The target was an HTH crp-type domain-containing protein from Lactobacillus.

Target sequence: MISKIVTSIPVTYDTFHKPGLNMIQCLILQLINTYDDGIGTEVSNKVIANFFSISTRTVSRSISKLEKLKYISTIYDRNKAIRIIHVLEEE

Starting antibody Fv, numbered sequentially along each chain: VH: EVKLDETGGGLVQPGRPMKLSCVASGFTFRKFWMNWVRQSPEKGLEWVAQIKNKKNNYETYYSDSVKGRFTISRDDSKSSVYLQMNNLRVEDMGIYYCTGGGQFGSYWGQGTSVTVSS VL: DVVMTQTPLSLPVSLGDQASISCRSSQSLLGPDGNTYLRWYLQKPGQSPKVLIYKASNRASGVPDRFSGSGSGTDFTLKISRVEAEDLGVYFCSQSVNYPYTFGGGTKLEIK

This is the structural model for those sequences.
Amino acid sequence: MISKIVTSIPVTYDTFHKPGLNMIQCLILQLINTYDDGIGTEVSNKVIANFFSISTRTVSRSISKLEKLKYISTIYDRNKAIRIIHVLEEE
Amino acid sequence: EVKLDETGGGLVQPGRPMKLSCVASGFTFRKFWMNWVRQSPEKGLEWVAQIKNKKNNYETYYSDSVKGRFTISRDDSKSSVYLQMNNLRVEDMGIYYCTGGGQFGSYWGQGTSVTVSS
Amino acid sequence: DVVMTQTPLSLPVSLGDQASISCRSSQSLLGPDGNTYLRWYLQKPGQSPKVLIYKASNRASGVPDRFSGSGSGTDFTLKISRVEAEDLGVYFCSQSVNYPYTFGGGTKLEIK
Repeated sequence: MISKIVTSIPVTYDTFHKPGLNMIQCLILQLINTYDDGIGTEVSNKVIANFFSISTRTVSRSISKLEKLKYISTIYDRNKAIRIIHVLEEE
Repeated sequence: EVKLDETGGGLVQPGRPMKLSCVASGFTFRKFWMNWVRQSPEKGLEWVAQIKNKKNNYETYYSDSVKGRFTISRDDSKSSVYLQMNNLRVEDMGIYYCTGGGQFGSYWGQGTSVTVSS
Repeated sequence: DVVMTQTPLSLPVSLGDQASISCRSSQSLLGPDGNTYLRWYLQKPGQSPKVLIYKASNRASGVPDRFSGSGSGTDFTLKISRVEAEDLGVYFCSQSVNYPYTFGGGTKLEIK
């Protein structure tokens, strides 16, 4: 049985129809959804980049775009030097 | 503070159904993935089932020992998760906890006791 | 299934002693996001489990600094630097990297 290790992501029509996002940005958002269980995720740009076989620069720009368009928010936990990503509710 | 309160346990005969409920407070329940875990002296702690949030299409997962007999569900408007247990067996007896957070196991309820006996 | 093996099953101590509990997994607990999905819990008599350590080494809120978790991959250790009476009970480890999620069999920490 495939467990909680993310080796695939579920996709639907709505996955690819997010205003303002291109295809890879939609996929990145959906991968973040599979890591965010309601309290955010610490998933790194490197993990995302490896999943899709893309550069970390592409991931970084995509994260910035997702945050600008308010699909996600990021919080930096300075005590642990980590980034926490929260998927935001669509309005 | 996150709180999880299980109810619905009790005595049930083998082959009969029972439904457990868990009411959450102190957090936005609809964002949580929720799990049921049971504990017995013979088998210790056993994960039973999980239901994900709306963004993950409310996907469900079950241990092999309960698959086909148990159904996990949730009602986000009531901040509640449920476990419908059909065709109960003696090996299902134990204390049932709802739990979640950090993908699994950060917050636990106090548990509800399920006794399966003739 | 990922098998979680705890040792010892029973750990008698005197108050003030250091205690060390081992948890070994049959597979790596490193998740694809780079986190290690290993938790430690204490269950006191008549209570539900309460998380002590998450992600192998992070203390949960309100957990005293005498508790520490270490390890990576498949080998993990929980240490209590100075055991107090309130630390007595059964300690469990768990993994949540693969379905089904699994637990160690428990280690009972008790007074000698």

Every structure and binding outcome described here came from computation, and none from experiment.

## Mutant 1: VH 56

Lysine in place of VH Asn56, in CDR-H2, was predicted to impair binding. Neither this mutant nor the starting design could be placed reliably on the target, so contacts could not explain the result. The starting design remained the running best.

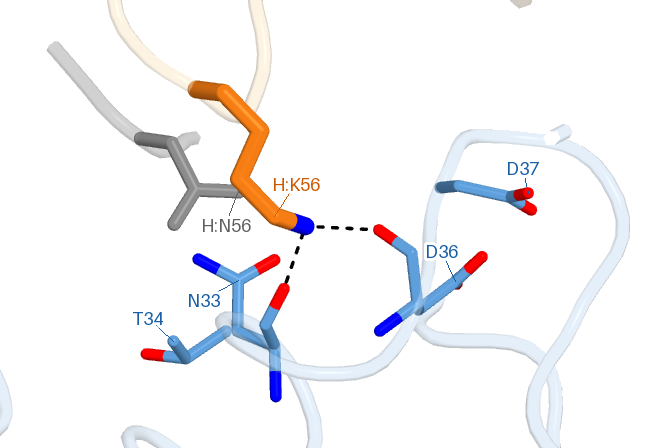
Lysine in place of VH Asn56 near target Asn33, Thr34, Asp36 and Asp37, with the old side chain gray, the new one orange and target residues blue. Each close-up shows one of several predicted models, with close polar atoms joined by dashes; the description keeps to bonds found in a majority of the models.

## Mutant 2: VH 101 and VL 32

With asparagine in place of VH Gly101 and glycine in place of VL Pro32, the binder was predicted to be a tighter partner. A credible binding pose emerged: VH Asn101, in CDR-H3, lay against target Asp37 and hydrogen-bonded to it, while VL Gly32, in CDR-L1, grazed target Ile5, Tyr35 and Val47. The new amide, a more flexible loop or both may have helped. This became the running best.

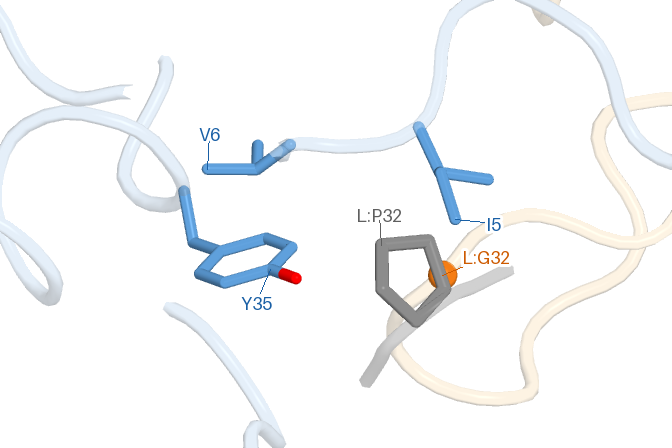
Glycine in place of VL Pro32, with target Ile5, Val6 and Tyr35.

## Mutant 3: VH 33 and VL 55

Next came isoleucine in place of VH Trp33 and tyrosine in place of VL Lys55. Predicted affinity fell far below the running best. The CDR-H1 tryptophan had rested on target Asp37 and shared a backbone hydrogen bond with it, and the CDR-L2 lysine had formed a salt bridge with target Glu42. The pose became uncertain, possibly from losing the indole ring, the charge or both.

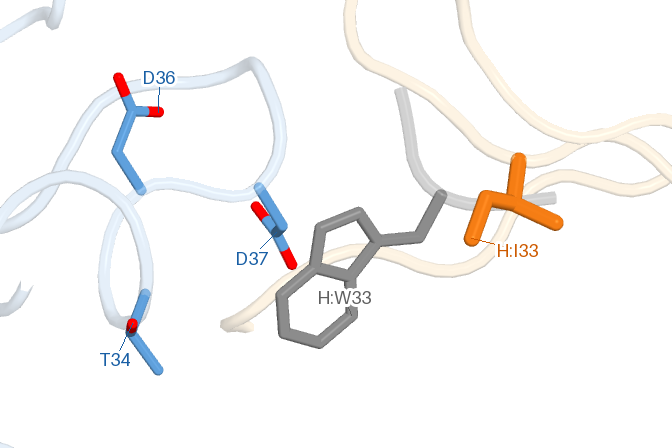
Isoleucine in place of VH Trp33, with target Thr34, Asp36 and Asp37.

## Mutant 4: VH 31 and 53

The mutant with glutamine in place of VH Lys31 and tyrosine in place of VH Asn53 came out far behind in computed affinity. The CDR-H1 lysine had hydrogen-bonded to the backbone of target Gly38 and Val87, whereas the CDR-H2 asparagine had only brushed target Asp36. No dependable pose remained, and neither swap could be singled out.

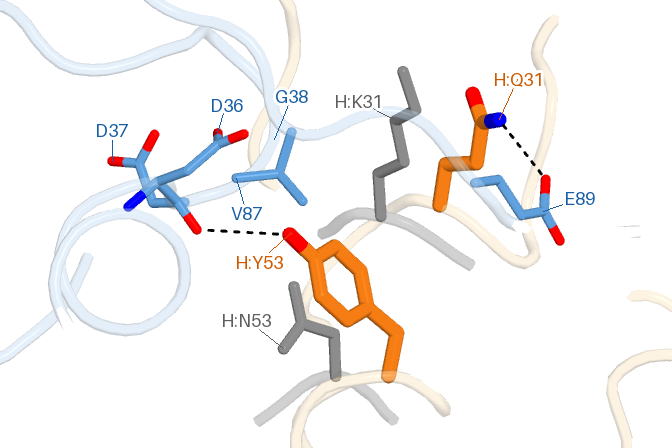
Glutamine and tyrosine in place of VH Lys31 and Asn53, with target Asp36, Gly38 and Val87.

## Mutant 5: VL 33

Glycine in place of VL Asp33 was expected to impair binding severely. This CDR-L1 aspartate had packed against target Tyr35, and without it the binder had no settled placement. Removing the side chain, next to another glycine, may have cost both packing and loop shape.

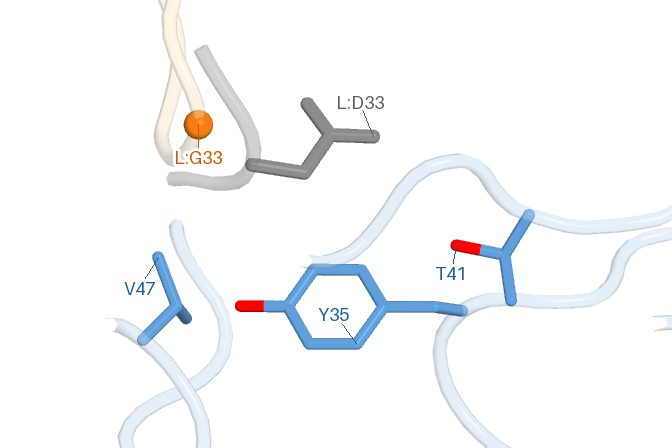
Glycine in place of VL Asp33, laid onto the earlier pose, with target Tyr35, Thr41 and Val47.

## Mutant 6: VL 30

With glutamine in place of VL Leu30, the binder was modelled as an essentially unchanged partner. Neither residue made lasting target contact from this CDR-L1 position, which likely explained the tolerance. Elsewhere, VH Lys31 traded its backbone bond with target Gly38 for packing against target Glu89. The swap was not kept.

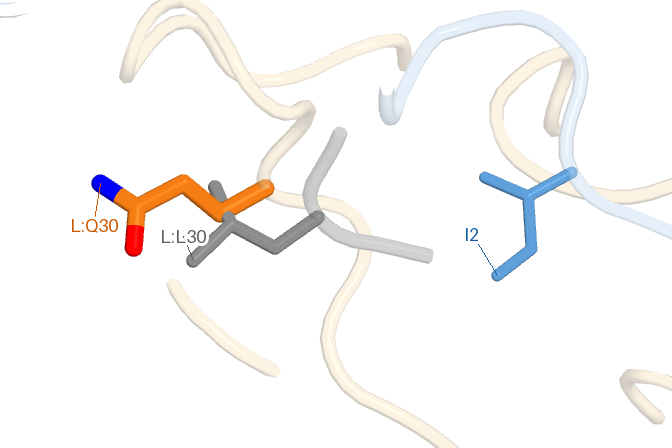
Glutamine in place of VL Leu30, with target Ile2.

## Mutant 7: VL 33

Serine was then tried in place of VL Asp33. Predicted affinity was sharply lowered. The pose, including the contact with target Tyr35, again became unreliable. Serine is less flexible than glycine, so loop looseness alone seemed unlikely to explain both results.

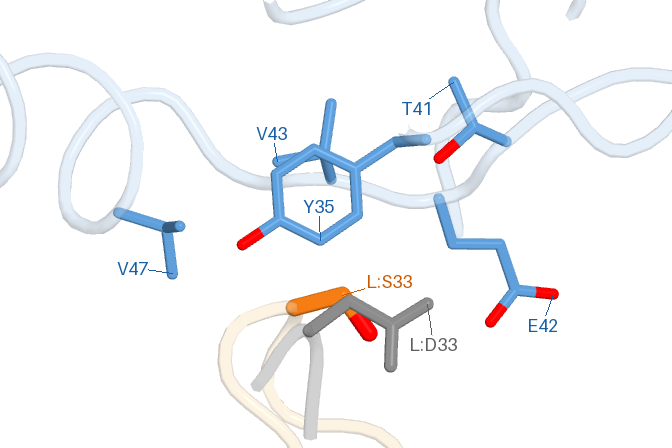
Serine in place of VL Asp33, with target Tyr35, Thr41 and Val43.

## Mutant 8: VH 32

The mutant with leucine in place of VH Phe32 came out about even in computed affinity. The CDR-H1 ring had covered target Gly38 and Ile39, while leucine only skimmed target Asp37. New packing between VH Lys31 and target Glu89 may have compensated. Phenylalanine stayed.

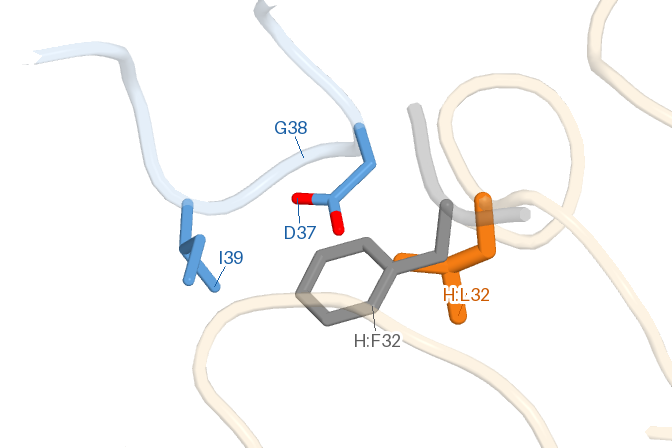
Leucine in place of VH Phe32, with target Asp37, Gly38 and Ile39.

## Mutant 9: VH 101

Tyrosine in place of VH Asn101 was predicted to impair binding. The hydrogen bond and packing with target Asp37 gave way to a glancing contact. A short amide apparently met this acidic residue better than a bulky ring did.

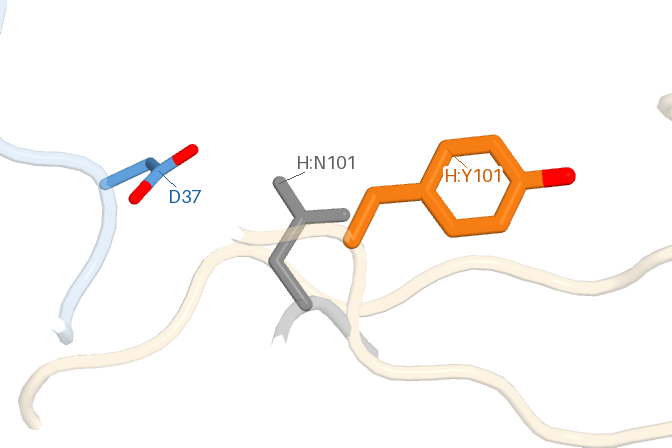
Tyrosine in place of VH Asn101, with target Asp37.

## Mutant 10: VH 57 and VL 33

Given phenylalanine in place of VH Asn57 and glutamine in place of VL Asp33, the binder was predicted to be a much looser partner. The CDR-H2 asparagine had scarcely reached target Pro10 and Thr12, while the aspartate had leaned on target Tyr35. The mutant had no trustworthy pose. Judging from the earlier single swaps, losing the aspartate could have been enough.

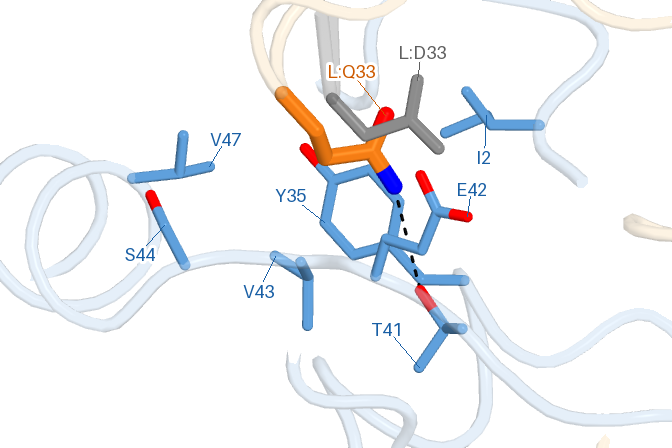
Glutamine in place of VL Asp33, with target Tyr35, Thr41, Glu42 and Val43.

## Mutant 11: VH 55

The next swap put alanine in place of VH Lys55. Predicted affinity was raised. The CDR-H2 lysine had formed a salt bridge with target Glu90 and packed against target Val87, but also sat near the like charge of target Lys18. Alanine shed all three while keeping a backbone hydrogen bond to target Gln30 and packing on target Asn33. Relief from repulsion may have outweighed the lost contacts. This became the running best.

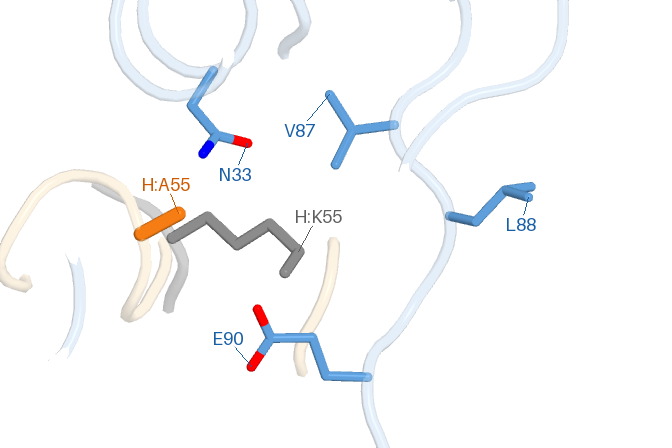
Alanine in place of VH Lys55, with target Asn33, Val87 and Glu90.

## Mutant 12: VH 33 and VL 97

The mutant with asparagine in place of VH Trp33 and tyrosine in place of VL Val97 came out far behind in modelled affinity. Asparagine replaced the ring's packing on target Asp37 with a hydrogen bond. Tyrosine, in CDR-L3, added packing against target Lys4 and Ile5, and its backbone still bonded to target Ser3 and Lys4. Losing tryptophan seemed the likelier cause, although the swaps were not separated.

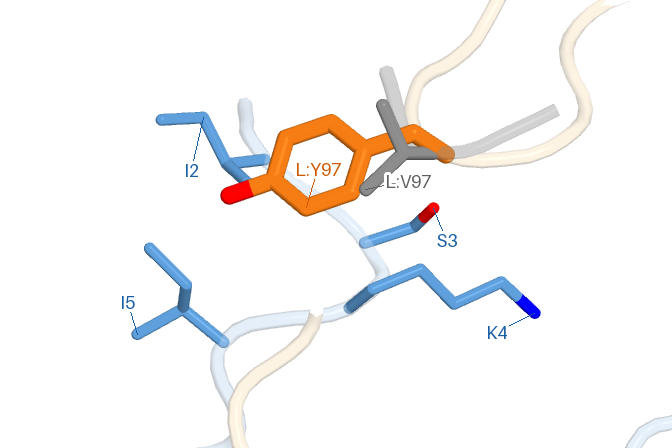
Tyrosine in place of VL Val97, with target Ile2 through Ile5.

## Mutant 13: VL 35 and 97

Glycine in place of VL Asn35, with phenylalanine in place of VL Val97, was predicted to improve binding. Phenylalanine kept the backbone bonds with target Ser3 and Lys4 and added packing against target Ile2, Lys4 and Ile5, whose hydrocarbon portions suit a nonpolar ring. Glycine, in CDR-L1, largely withdrew from target Glu42. Elsewhere, VH Thr28 reached target Glu89, and VL Lys55 bonded to the backbone of target Gly40. Either swap could have contributed, and both entered the running best.

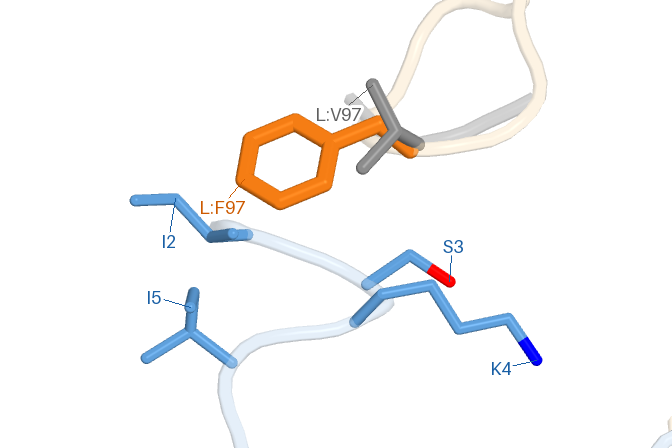
Phenylalanine in place of VL Val97, with target Ile2 through Ile5.

## Mutant 14: VH 55 and 101

With phenylalanine in place of VH Ala55 and tyrosine in place of VH Asn101, the binder was predicted to be a looser partner. Phenylalanine reached target Val87 but lost the backbone bond to target Gln30, and tyrosine again gave up the bond to target Asp37. VL Tyr101 gained a hydrogen bond to target Ser3, apparently too little to compensate. The tyrosine swap had already hurt alone, so phenylalanine's effect remained unclear.

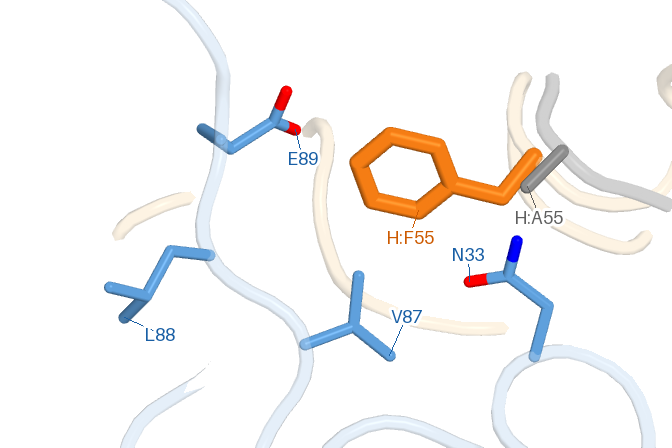
Phenylalanine in place of VH Ala55, with target Asn33, Val87, Leu88 and Glu89.

## Mutant 15: VH 33

Tyrosine was next put in place of VH Trp33. Computed affinity was lowered. The smaller ring lay against target Asp37 and Gly38, but the backbone bond with Asp37 vanished, and VH Thr28, Lys31 and Phe32 each lost a contact. VH Asn56 and Tyr61 gained contacts with target Asn33 and Ile2, respectively. The pattern suggested that tryptophan helped seat the whole CDR-H1 loop.

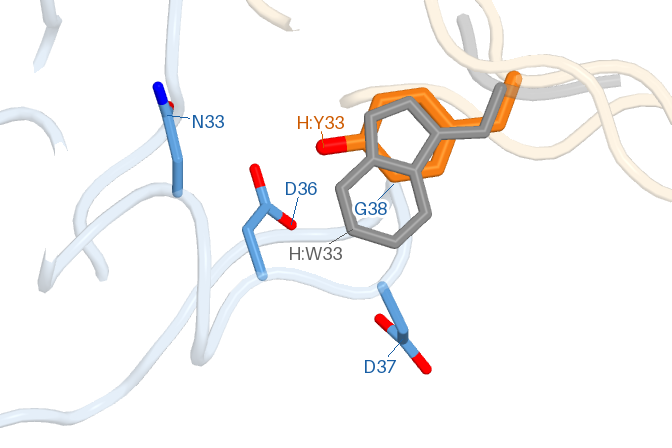
Tyrosine in place of VH Trp33, the old binder laid onto the new pose, with target Asp36, Asp37 and Gly38.

## Mutant 16: VH 33 and VL 97

The mutant with asparagine in place of VH Trp33 and leucine in place of VL Phe97 trailed the running best widely in predicted affinity. Both new residues still packed against the target, but the backbone bonds with target Asp37, Ser3 and Lys4 disappeared. Leucine missed target Ile2, and VL Asn98 and Tyr99 lost their hold on target Ile2 and Ser3. Both patches appeared to suffer.

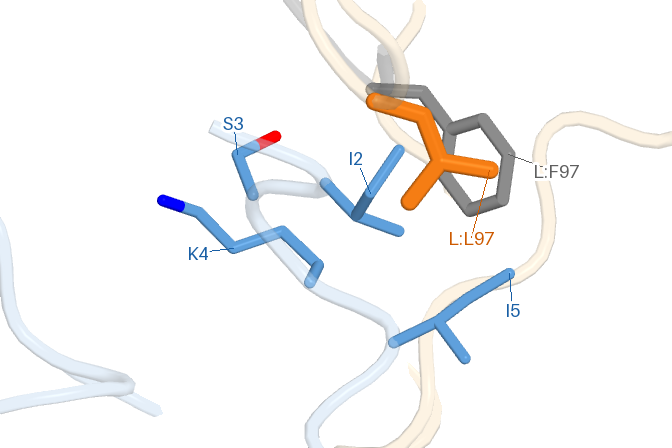
Leucine in place of VL Phe97, with target Ile2 through Ile5.

## Mutant 17: VH 56 and VL 37

Arginine in place of VH Asn56, with glutamine in place of VL Tyr37, greatly impaired modelled binding. The asparagine's hydrogen bond to the backbone of target Asn33 and the CDR-L1 tyrosine's packing on target Lys4 were replaced by faint contacts. The pose shifted, gaining contacts with target His86 and Glu42 but losing CDR-H1 contacts with target Asp37, Gly38 and Glu89. Either swap might have caused the shift.

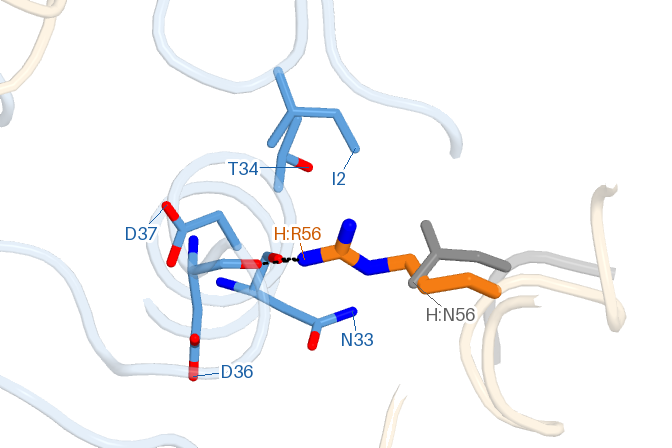
Arginine in place of VH Asn56, the old binder laid onto the new pose, with target Ile2, Asn33 and Thr34.

## Mutant 18: VH 56 and 101

With histidine in place of VH Asn56 and lysine in place of VH Asn101, the binder was modelled as a far looser partner. Histidine kept the bond to target Asn33 and added packing there. Lysine, despite its complementary charge, hardly touched target Asp37, making it the likelier culprit. VH Trp33 also lost its backbone bond with that aspartate, and VL Lys55 its salt bridge with target Glu42.

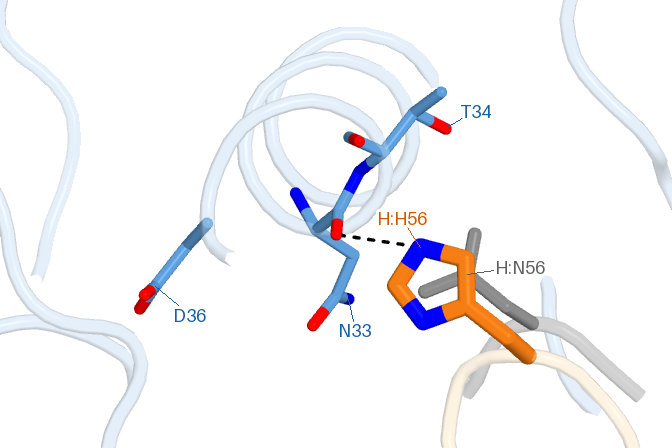
Histidine in place of VH Asn56, with target Asn33, Thr34 and Asp36.

## What the predictions favored

Mutant 13 was the overall best, with far stronger predicted binding than the start. It carried VH Ala55 and Asn101, and VL Gly32, Gly35 and Phe97.

Its sequence: VH: EVKLDETGGGLVQPGRPMKLSCVASGFTFRKFWMNWVRQSPEKGLEWVAQIKNKANNYETYYSDSVKGRFTISRDDSKSSVYLQMNNLRVEDMGIYYCTGNGQFGSYWGQGTSVTVSS VL: DVVMTQTPLSLPVSLGDQASISCRSSQSLLGGDGGTYLRWYLQKPGQSPKVLIYKASNRASGVPDRFSGSGSGTDFTLKISRVEAEDLGVYFCSQSFNYPYTFGGGTKLEIK

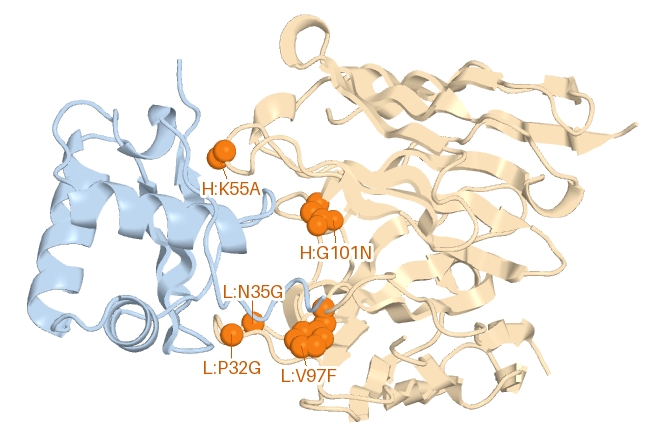
The final complex, with the target pale blue, the binder pale orange and side chains that differ from the start as orange spheres.

Around target Asp37, the predictions favored tryptophan's large ring at VH 33 and a short hydrogen-bonding amide at VH 101. Nearby, VH Arg30 and Lys31 formed salt bridges with target Glu89 and Asp36. Beside target Asn33, the predictions favored a small, neutral residue at VH 55 and asparagine at VH 56.

Along the target's N-terminus, the favored design paired backbones through VL Gly32 and Phe97, with aromatic packing from VL Phe97, Tyr37 and Tyr99. VL 33 preferred aspartate, which in the final model packed against target Tyr35 and hydrogen-bonded with target Thr41 and Val43. VL Lys55 supplied a positive charge for target Glu42.

VL 30 and VH 32 each tolerated the one swap tried. The predictions argued against replacing VL Asp33 or VH Trp33, putting long or bulky side chains at VH 101, and placing positive charge at VH 55 or 56.